# Reading a minibinder's interface with a YkgJ family protein

A tryptophan sat in one helix of the target, forming a largely nonpolar patch with a nearby tyrosine and valine. The target was a YkgJ family cysteine cluster protein from Novosphingobium, and its partner was a 67-residue minibinder. Nothing here was measured in a lab: the structures were predicted, and each effect was called from a computed assessment of the interface.

Target sequence: MIQTNPYEIARLAAFKGVSAAEFREHWTEGGAGTTLARTEADVCVFLGDQGCTVHPARPLVCRLYPLGRRRAGDGTEHWLRLDPHPLSAGTFGTDGTIADYVEAQGAQPFIAAADAYAEWVNVARDAMAPLPGGTAGGAAVFDLLDLDAAVAAHCAATGAEEPADPAKRLDIHLALLYAQLDKLSSQA

Starting binder: SNVDIKIYIDEDGIHISQSVDFDNLSDDDVEELRGEYYFIRFAYGLYKEDPNEEQQELLRRIEEVLQ

Computed backbone of the complex, before any changes:
Amino acid sequence: MIQTNPYEIARLAAFKGVSAAEFREHWTEGGAGTTLARTEADVCVFLGDQGCTVHPARPLVCRLYPLGRRRAGDGTEHWLRLDPHPLSAGTFGTDGTIADYVEAQGAQPFIAAADAYAEWVNVARDAMAPLPGGTAGGAAVFDLLDLDAAVAAHCAATGAEEPADPAKRLDIHLALLYAQLDKLSSQA
Amino acid sequence: SNVDIKIYIDEDGIHISQSVDFDNLSDDDVEELRGEYYFIRFAYGLYKEDPNEEQQELLRRIEEVLQ
């Protein structure tokens, strides 16, 4: 099962030459824009006979395989091997073999996006904990699932020029997500 | 409302508490369920966490309603 964030969906959609909304509808489970679609054999829909058919735009999990990356509650980075018999690789710094692998897989921009989105979720959890009902956050966040649409709408509304750089587009998207949390907190 | 879903996140991951009467959903209940479904998926996607077996079954049941 491959979980994706809006940055990864935007990168995959651009690679396939379709809109993020079209990609979300056709190649994610339930059209949700998160879990990549799977075949009846429970494998990624993009796994072909010659490997991944979207390899240049593949998500972070696919770039790091067979290594797994997790941040502990104290912010420290942990690396694991992902196989039928899990191995503990312990904690690694960014130097040496792990850093070389991250660079070789082009993973750093995807790591940066994943960490930023995870931090937003941590803040969102705290901001929404006192709200009754729980459903208001879902509806408000759904309109922002599409990074490309959200950035385009924001730039159009403010008269700003839309950046082409994926890192700058990510920065705008994160700012919009944090602005949404401020709106939800003031409504509480 | 026949849809009551609460999502919370702690150091052990994403937790879902739900009481959904799947046999008696109104049109308004279905739209509420759609919002909850997308937020749940968004949380798993952004946090890069896989739902457990029970959570996957809940999501599949919701997907059947939404289709």

The binder's first helix laid F42 and L46 against that tryptophan, the target's W120, while the following loop met the target's N-terminus. A script chose the edits, two per mutant, and each mutant was ranked against the working design, meaning the best one so far.

## The first strand and the middle of the helix

The first mutant carried I7M and Y38F, and the predicted call was essentially no change in binding. Neither isoleucine nor methionine at binder position 7 kept a steady hold on the target. In the helix, the binder's F38 rested on the target's A32 and F142 just as tyrosine had, suggesting that the hydroxyl added little. The starting binder remained the working design.

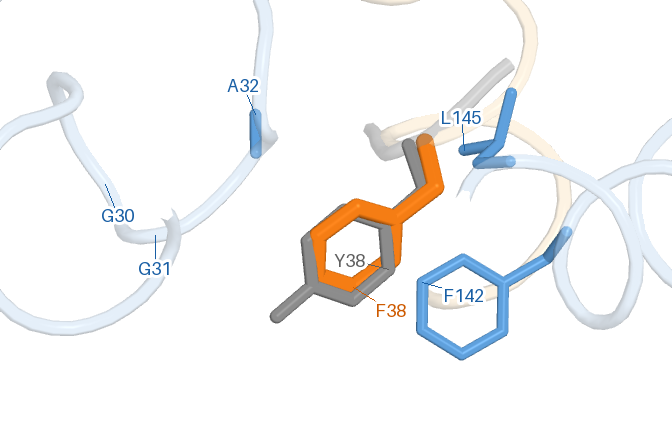
The Y38F edit, with the old side chain in gray, the new one in orange, and target residues including A32 and F142 in blue. In every panel, a dashed line is a polar contact in that particular model; the text counts only contacts that most of the models share.

The Y8D and E36H mutant was a better predicted binder than the working design. On the binder's first strand, Y8 had lacked a steady partner, whereas aspartate formed a salt bridge with the target's R125. The binder's E36 had simply leaned on target T135, but histidine also hydrogen-bonded to it and reached target A136. Either edit could have supplied the gain, and both were carried forward.

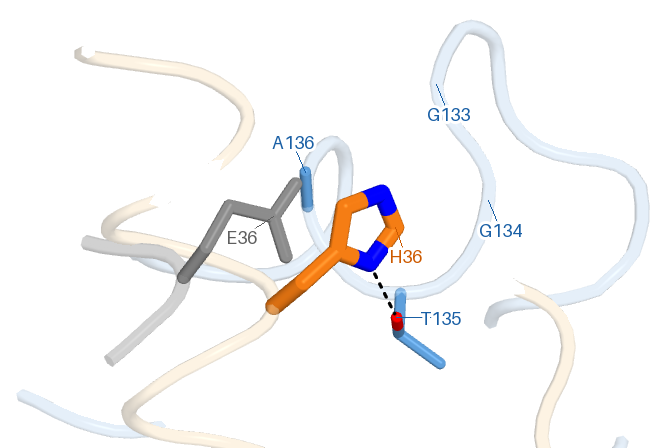
The E36H edit beside the target's G133, G134, T135 and A136.

Compared with that new working design, the binder carrying I9L and H36Y showed a loss of predicted affinity. The binder's I9 had only grazed the target's V121, N122 and R125, while its H36 had hydrogen-bonded to target T135. The mutant could not be placed reliably on the target, so there were no new contacts to explain the loss. Neither edit was kept.

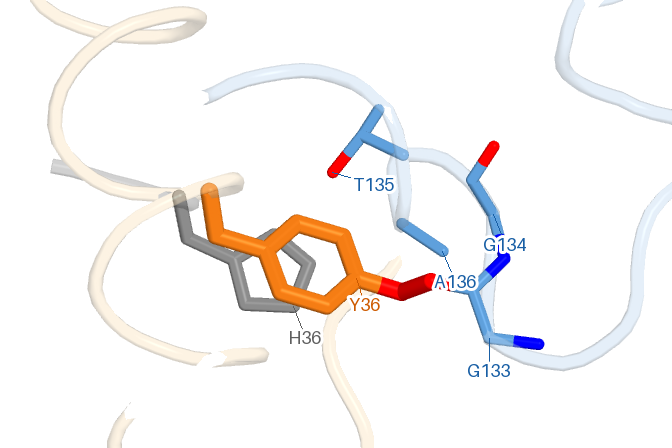
The H36Y edit, drawn with the target's G133 through A136.

Next came H36Y with Y47F, predicted to reduce binding. The binder's Y47, near the end of the helix, had rested on target A118, and again the mutant's placement was uncertain. Tyrosine at position 36 was the shared suspect, perhaps too long to fit where histidine met the target's T135 and A136, but it was never tested alone. Both edits were dropped.

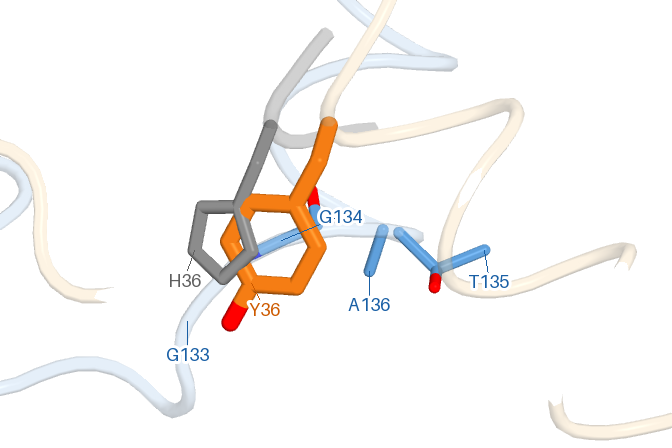
The H36Y edit near the target's T135 and A136.

The Y38K and Y44F mutant was modelled as a better binder than the working design. Binder position 38 traded a ring lying against target A32 for a salt bridge to target D143, a natural partner for a long, positive side chain. Position 44 only brushed target Q3 with either ring. The charge pair was the more visible change, though its effect was not isolated. Both edits joined the working design.

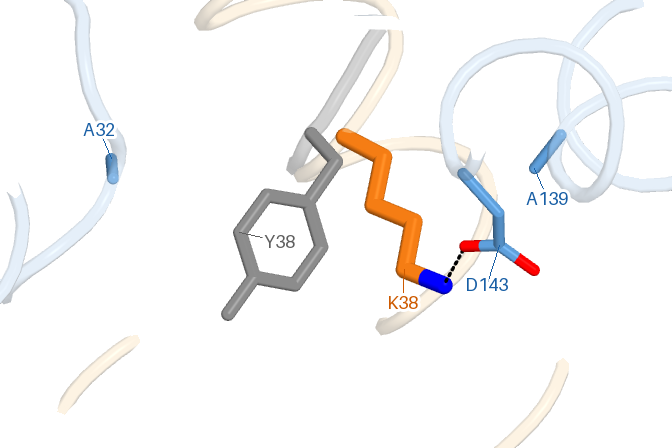
The Y38K edit with the target's A32, A139 and D143.

Against this updated design, the binder carrying K38M and Y47D lost predicted affinity. Methionine lay against target F142 but could not keep the salt bridge to D143. In the working design, the binder's Y47 had covered the target's A118 and V121 and hydrogen-bonded to its N122, whereas the short, charged aspartate hardly reached that surface. Either loss could have mattered, even though the binder's D8 regained a bridge to target R125 that had lapsed in the working design. The edits were discarded.

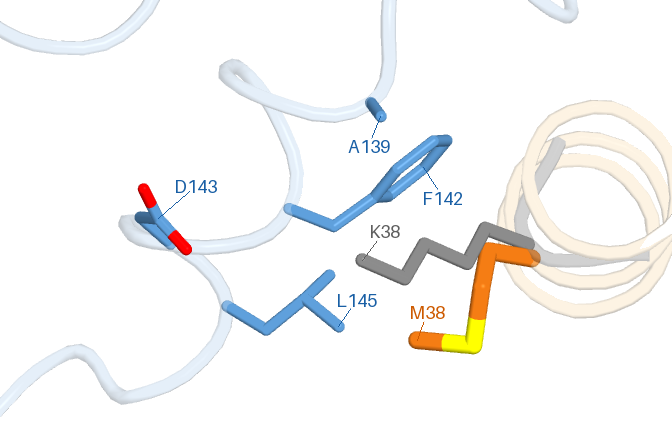
The K38M edit among the target's A139, F142, D143 and L145.

## Along the helix and into the loop

For I9E with P51L, the predicted call was a large reduction in binding. In the working design, the binder's I9 lay against target R125 and made a backbone hydrogen bond to it, while the binder's loop residue P51 rested on target M1. The mutant had no dependable placement. Charging a nonpolar strand position or freeing a proline-stiffened loop might each have been costly, but the contacts could not say. Neither edit was retained.

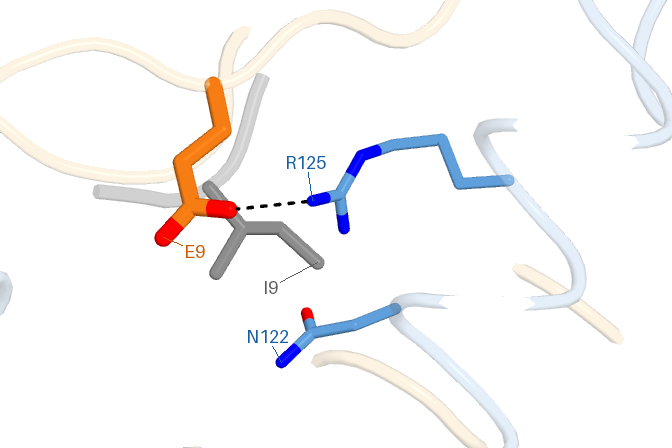
The I9E edit next to the target's N122 and R125.

The G35W and R41Y mutant was a far worse predicted binder than the working design. The binder's G35 had scarcely met the target, whereas tryptophan pressed on target M128, G138 and F142 and hydrogen-bonded to the G138 backbone. Tyrosine at binder position 41 kept the contact with target A32 and added G30 and G31. However, the binder's H36 lost its hydrogen bond to target T135 and its contact with A136, and the binder's I7 also came off T135. The added bulk may have displaced more useful interactions, and the working design stood.

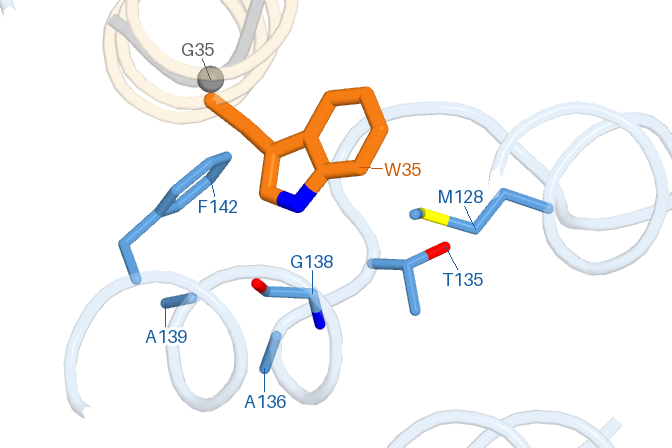
The G35W edit with target residues including M128, T135, G138 and F142.

Relative to the working design, the binder carrying G35L and K48Y showed lower computed affinity. Leucine reached the target's A136, A139 and F142. In the binder's loop, tyrosine hydrogen-bonded to target N5 and E8, but gave up lysine's salt bridge to E8 and its bond to the backbone of target Q3. The bridge from binder K38 to target D143 vanished too. Lost charge pairing or crowding at position 35 could have been responsible, and both edits were left behind.

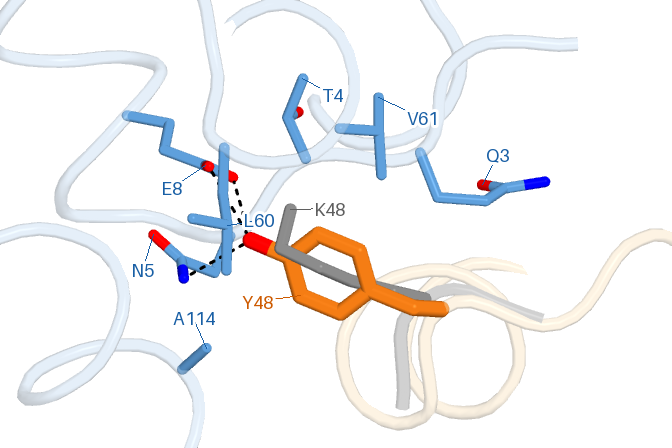
The K48Y edit with target residues including Q3, N5, E8 and V61.

## The end of the helix and the target's N-terminus

L46A and Y47W came next, and were predicted to enhance binding greatly. The binder's L46 had touched target N5, P6, Y117, W120 and V121, while alanine kept only Y117. Tryptophan kept tyrosine's contact with target A118 but not those with V121 or N122, so the local contacts did not explain the gain.

Farther along the helix, the binder's E32 and H36 made new contacts with target A136, and its F39 reached target A124, although its K38 lost the salt bridge. One reading was that a smaller residue at 46 let the whole helix settle differently. Both edits were carried forward.

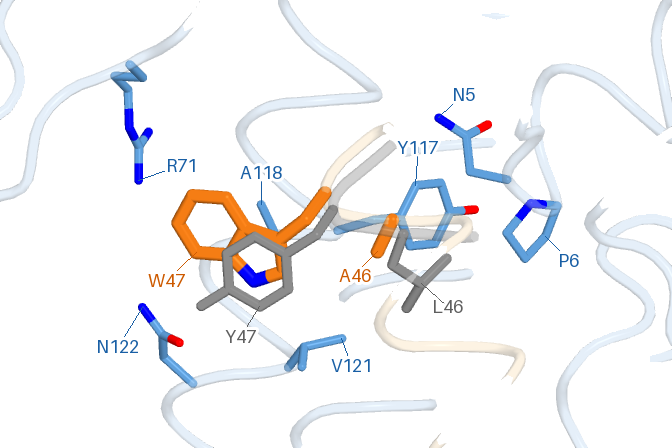
The L46A and Y47W edits with target residues including N5, P6, Y117, A118 and V121.

The D12W and F44R mutant was computed to be a much worse binder than this working design. The binder's loop residue D12 had grazed target R70, and tryptophan found no lasting partner. Position 44 still only skimmed target Q3. These contacts offered little explanation, though a charge replacing phenylalanine might have disturbed the binder's own packing. Both edits were rejected.

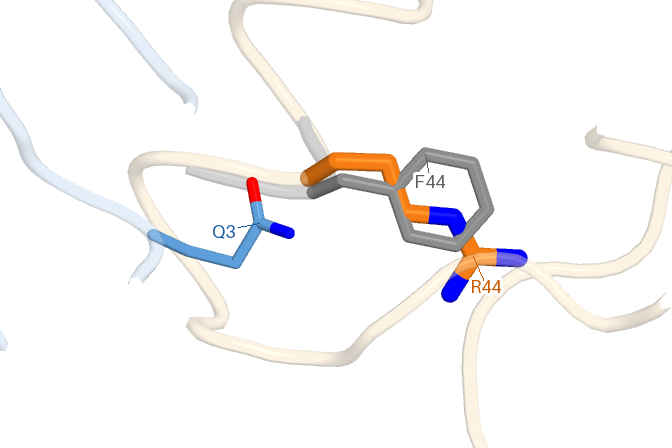
The F44R edit and the target's Q3.

In comparison with the working design, the binder carrying W47Y and D50N showed about the same predicted affinity. The restored tyrosine touched target A118 and V121 and hydrogen-bonded to the A118 backbone. Asparagine preserved aspartate's contacts with target M1 and Q3, adding a bond to the M1 backbone. This suggested that tryptophan was dispensable and L46A had mattered more, although D50N clouded the comparison. The working design kept W47 and D50.

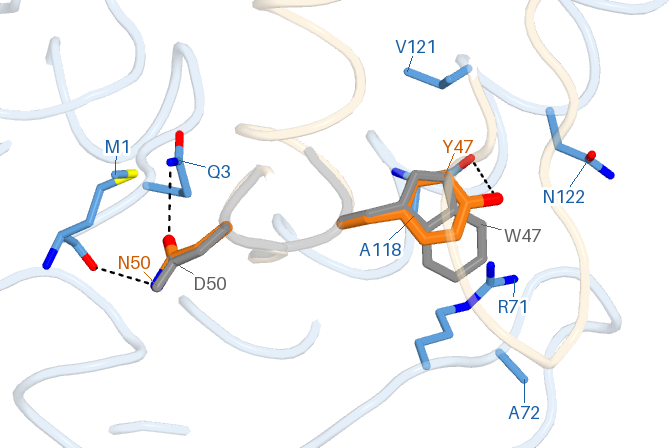
The W47Y and D50N edits with target residues including M1, Q3, A118 and V121.

## The helix face and its flanking contacts

With E11Q and H36F, the prediction was sharply reduced binding. The binder's E11 had made a backbone hydrogen bond to target R70, whereas glutamine only brushed target A72 and G73. Phenylalanine, lacking histidine's ring nitrogens, held none of the contacts with target T135 and A136. That fitted a preference for a compact, polar ring at binder position 36, though E11Q may have shared the blame. Neither edit was adopted.

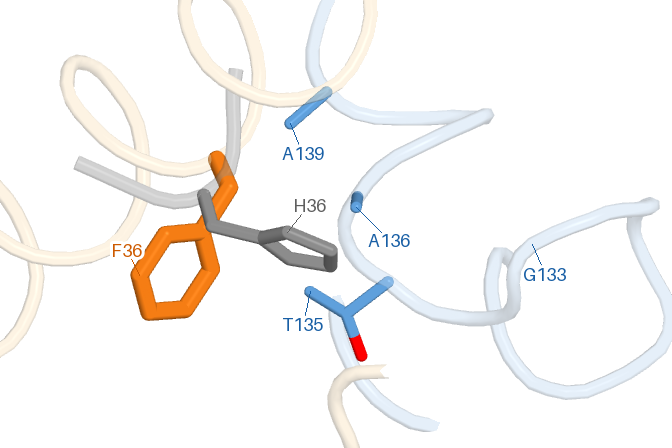
The H36F edit beside the target's G133, T135, A136 and A139.

The F39P and E49D mutant was expected to be a far worse binder than the working design. The binder's F39 had spanned target A124, R125, M128, T135 and F142, and proline retained only F142. Binder position 49 stayed at the fringe of target Q3. The binder shifted as a whole, losing contacts made by its I7, E11 and E32. Proline was the likelier cause, since it removed a broad nonpolar surface and tends to distort helices. The mutant was set aside.

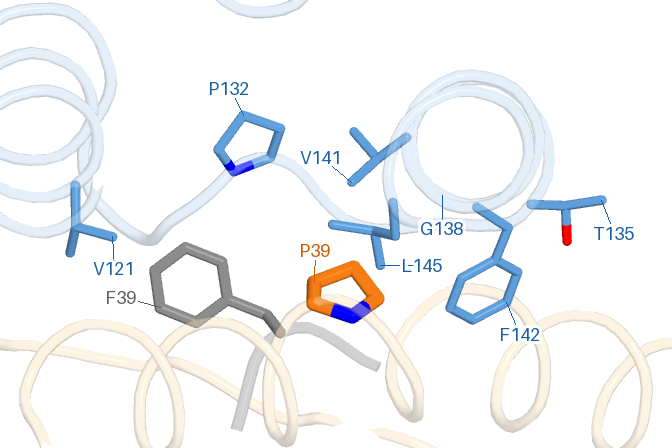
The F39P edit with target residues including V121, T135, V141 and F142.

Set against the working design, the binder carrying D8H and A46I showed a large loss of predicted affinity. Histidine gave up the salt bridge to target R125. Isoleucine touched more of the target than alanine had, adding N5, A118 and V121, yet the binder's H36 lost its bond to the backbone of target A136 and its F39 left target A124. Both contacts had appeared with L46A and Y47W, supporting the idea that bulk at 46 changed how the helix sat, though the lost bridge could also have explained the drop. Neither edit was kept.

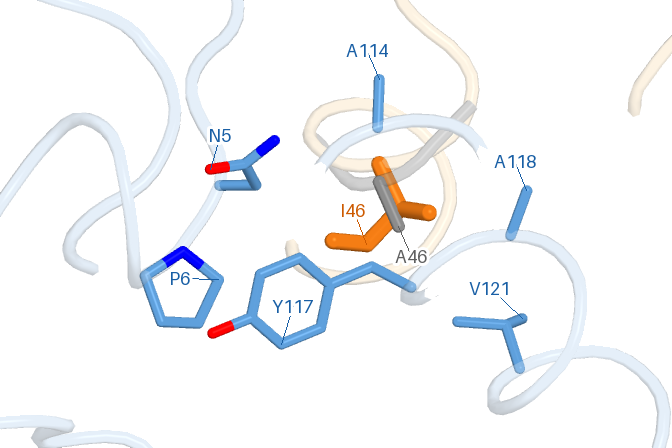
The A46I edit with target residues including N5, Y117, A118 and V121.

## The whole interface

The top-ranked design carried Y8D, E36H, Y38K, Y44F, L46A and Y47W, and was predicted to bind far better than the start, with a confidently modelled interface.

Final binder: SNVDIKIDIDEDGIHISQSVDFDNLSDDDVEELRGHYKFIRFAFGAWKEDPNEEQQELLRRIEEVLQ

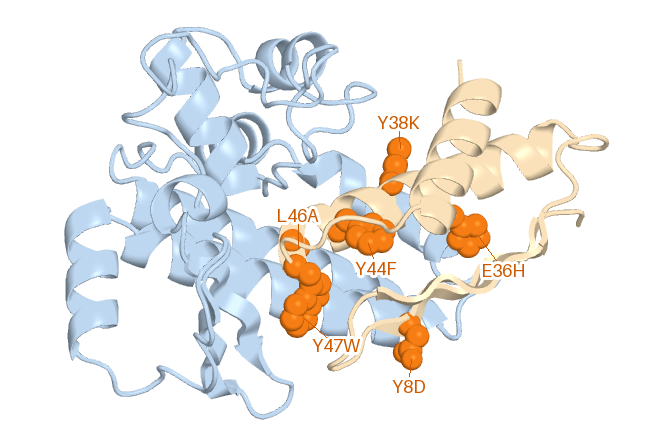
The final complex, with the target in pale blue, the binder in pale orange, and side chains that differ from the start as orange spheres.

The predictions favored a binder helix with large nonpolar side chains at 39 and 42, covering the target's surface around W120, M128 and F142, although 42 was never varied. They favored histidine at binder position 36 for target T135 and A136, a small residue at 46 against target Y117, and tryptophan or tyrosine at 47 over target A118. At the edges, they favored aspartate at binder position 8 for target R125 and lysine at 48 for target E8. Lysine suited position 38, though its salt bridge did not persist.

Because the edits came in pairs, these preferences remained inferences, as did the things to avoid in the binder: bulk at 35 or 46, tyrosine or phenylalanine at 36, proline at 39, acidic residues at 9 or 47, and arginine at 44. Above all, the predictions favored side chains that left the rest of the helix well seated, even when they touched less of the target themselves.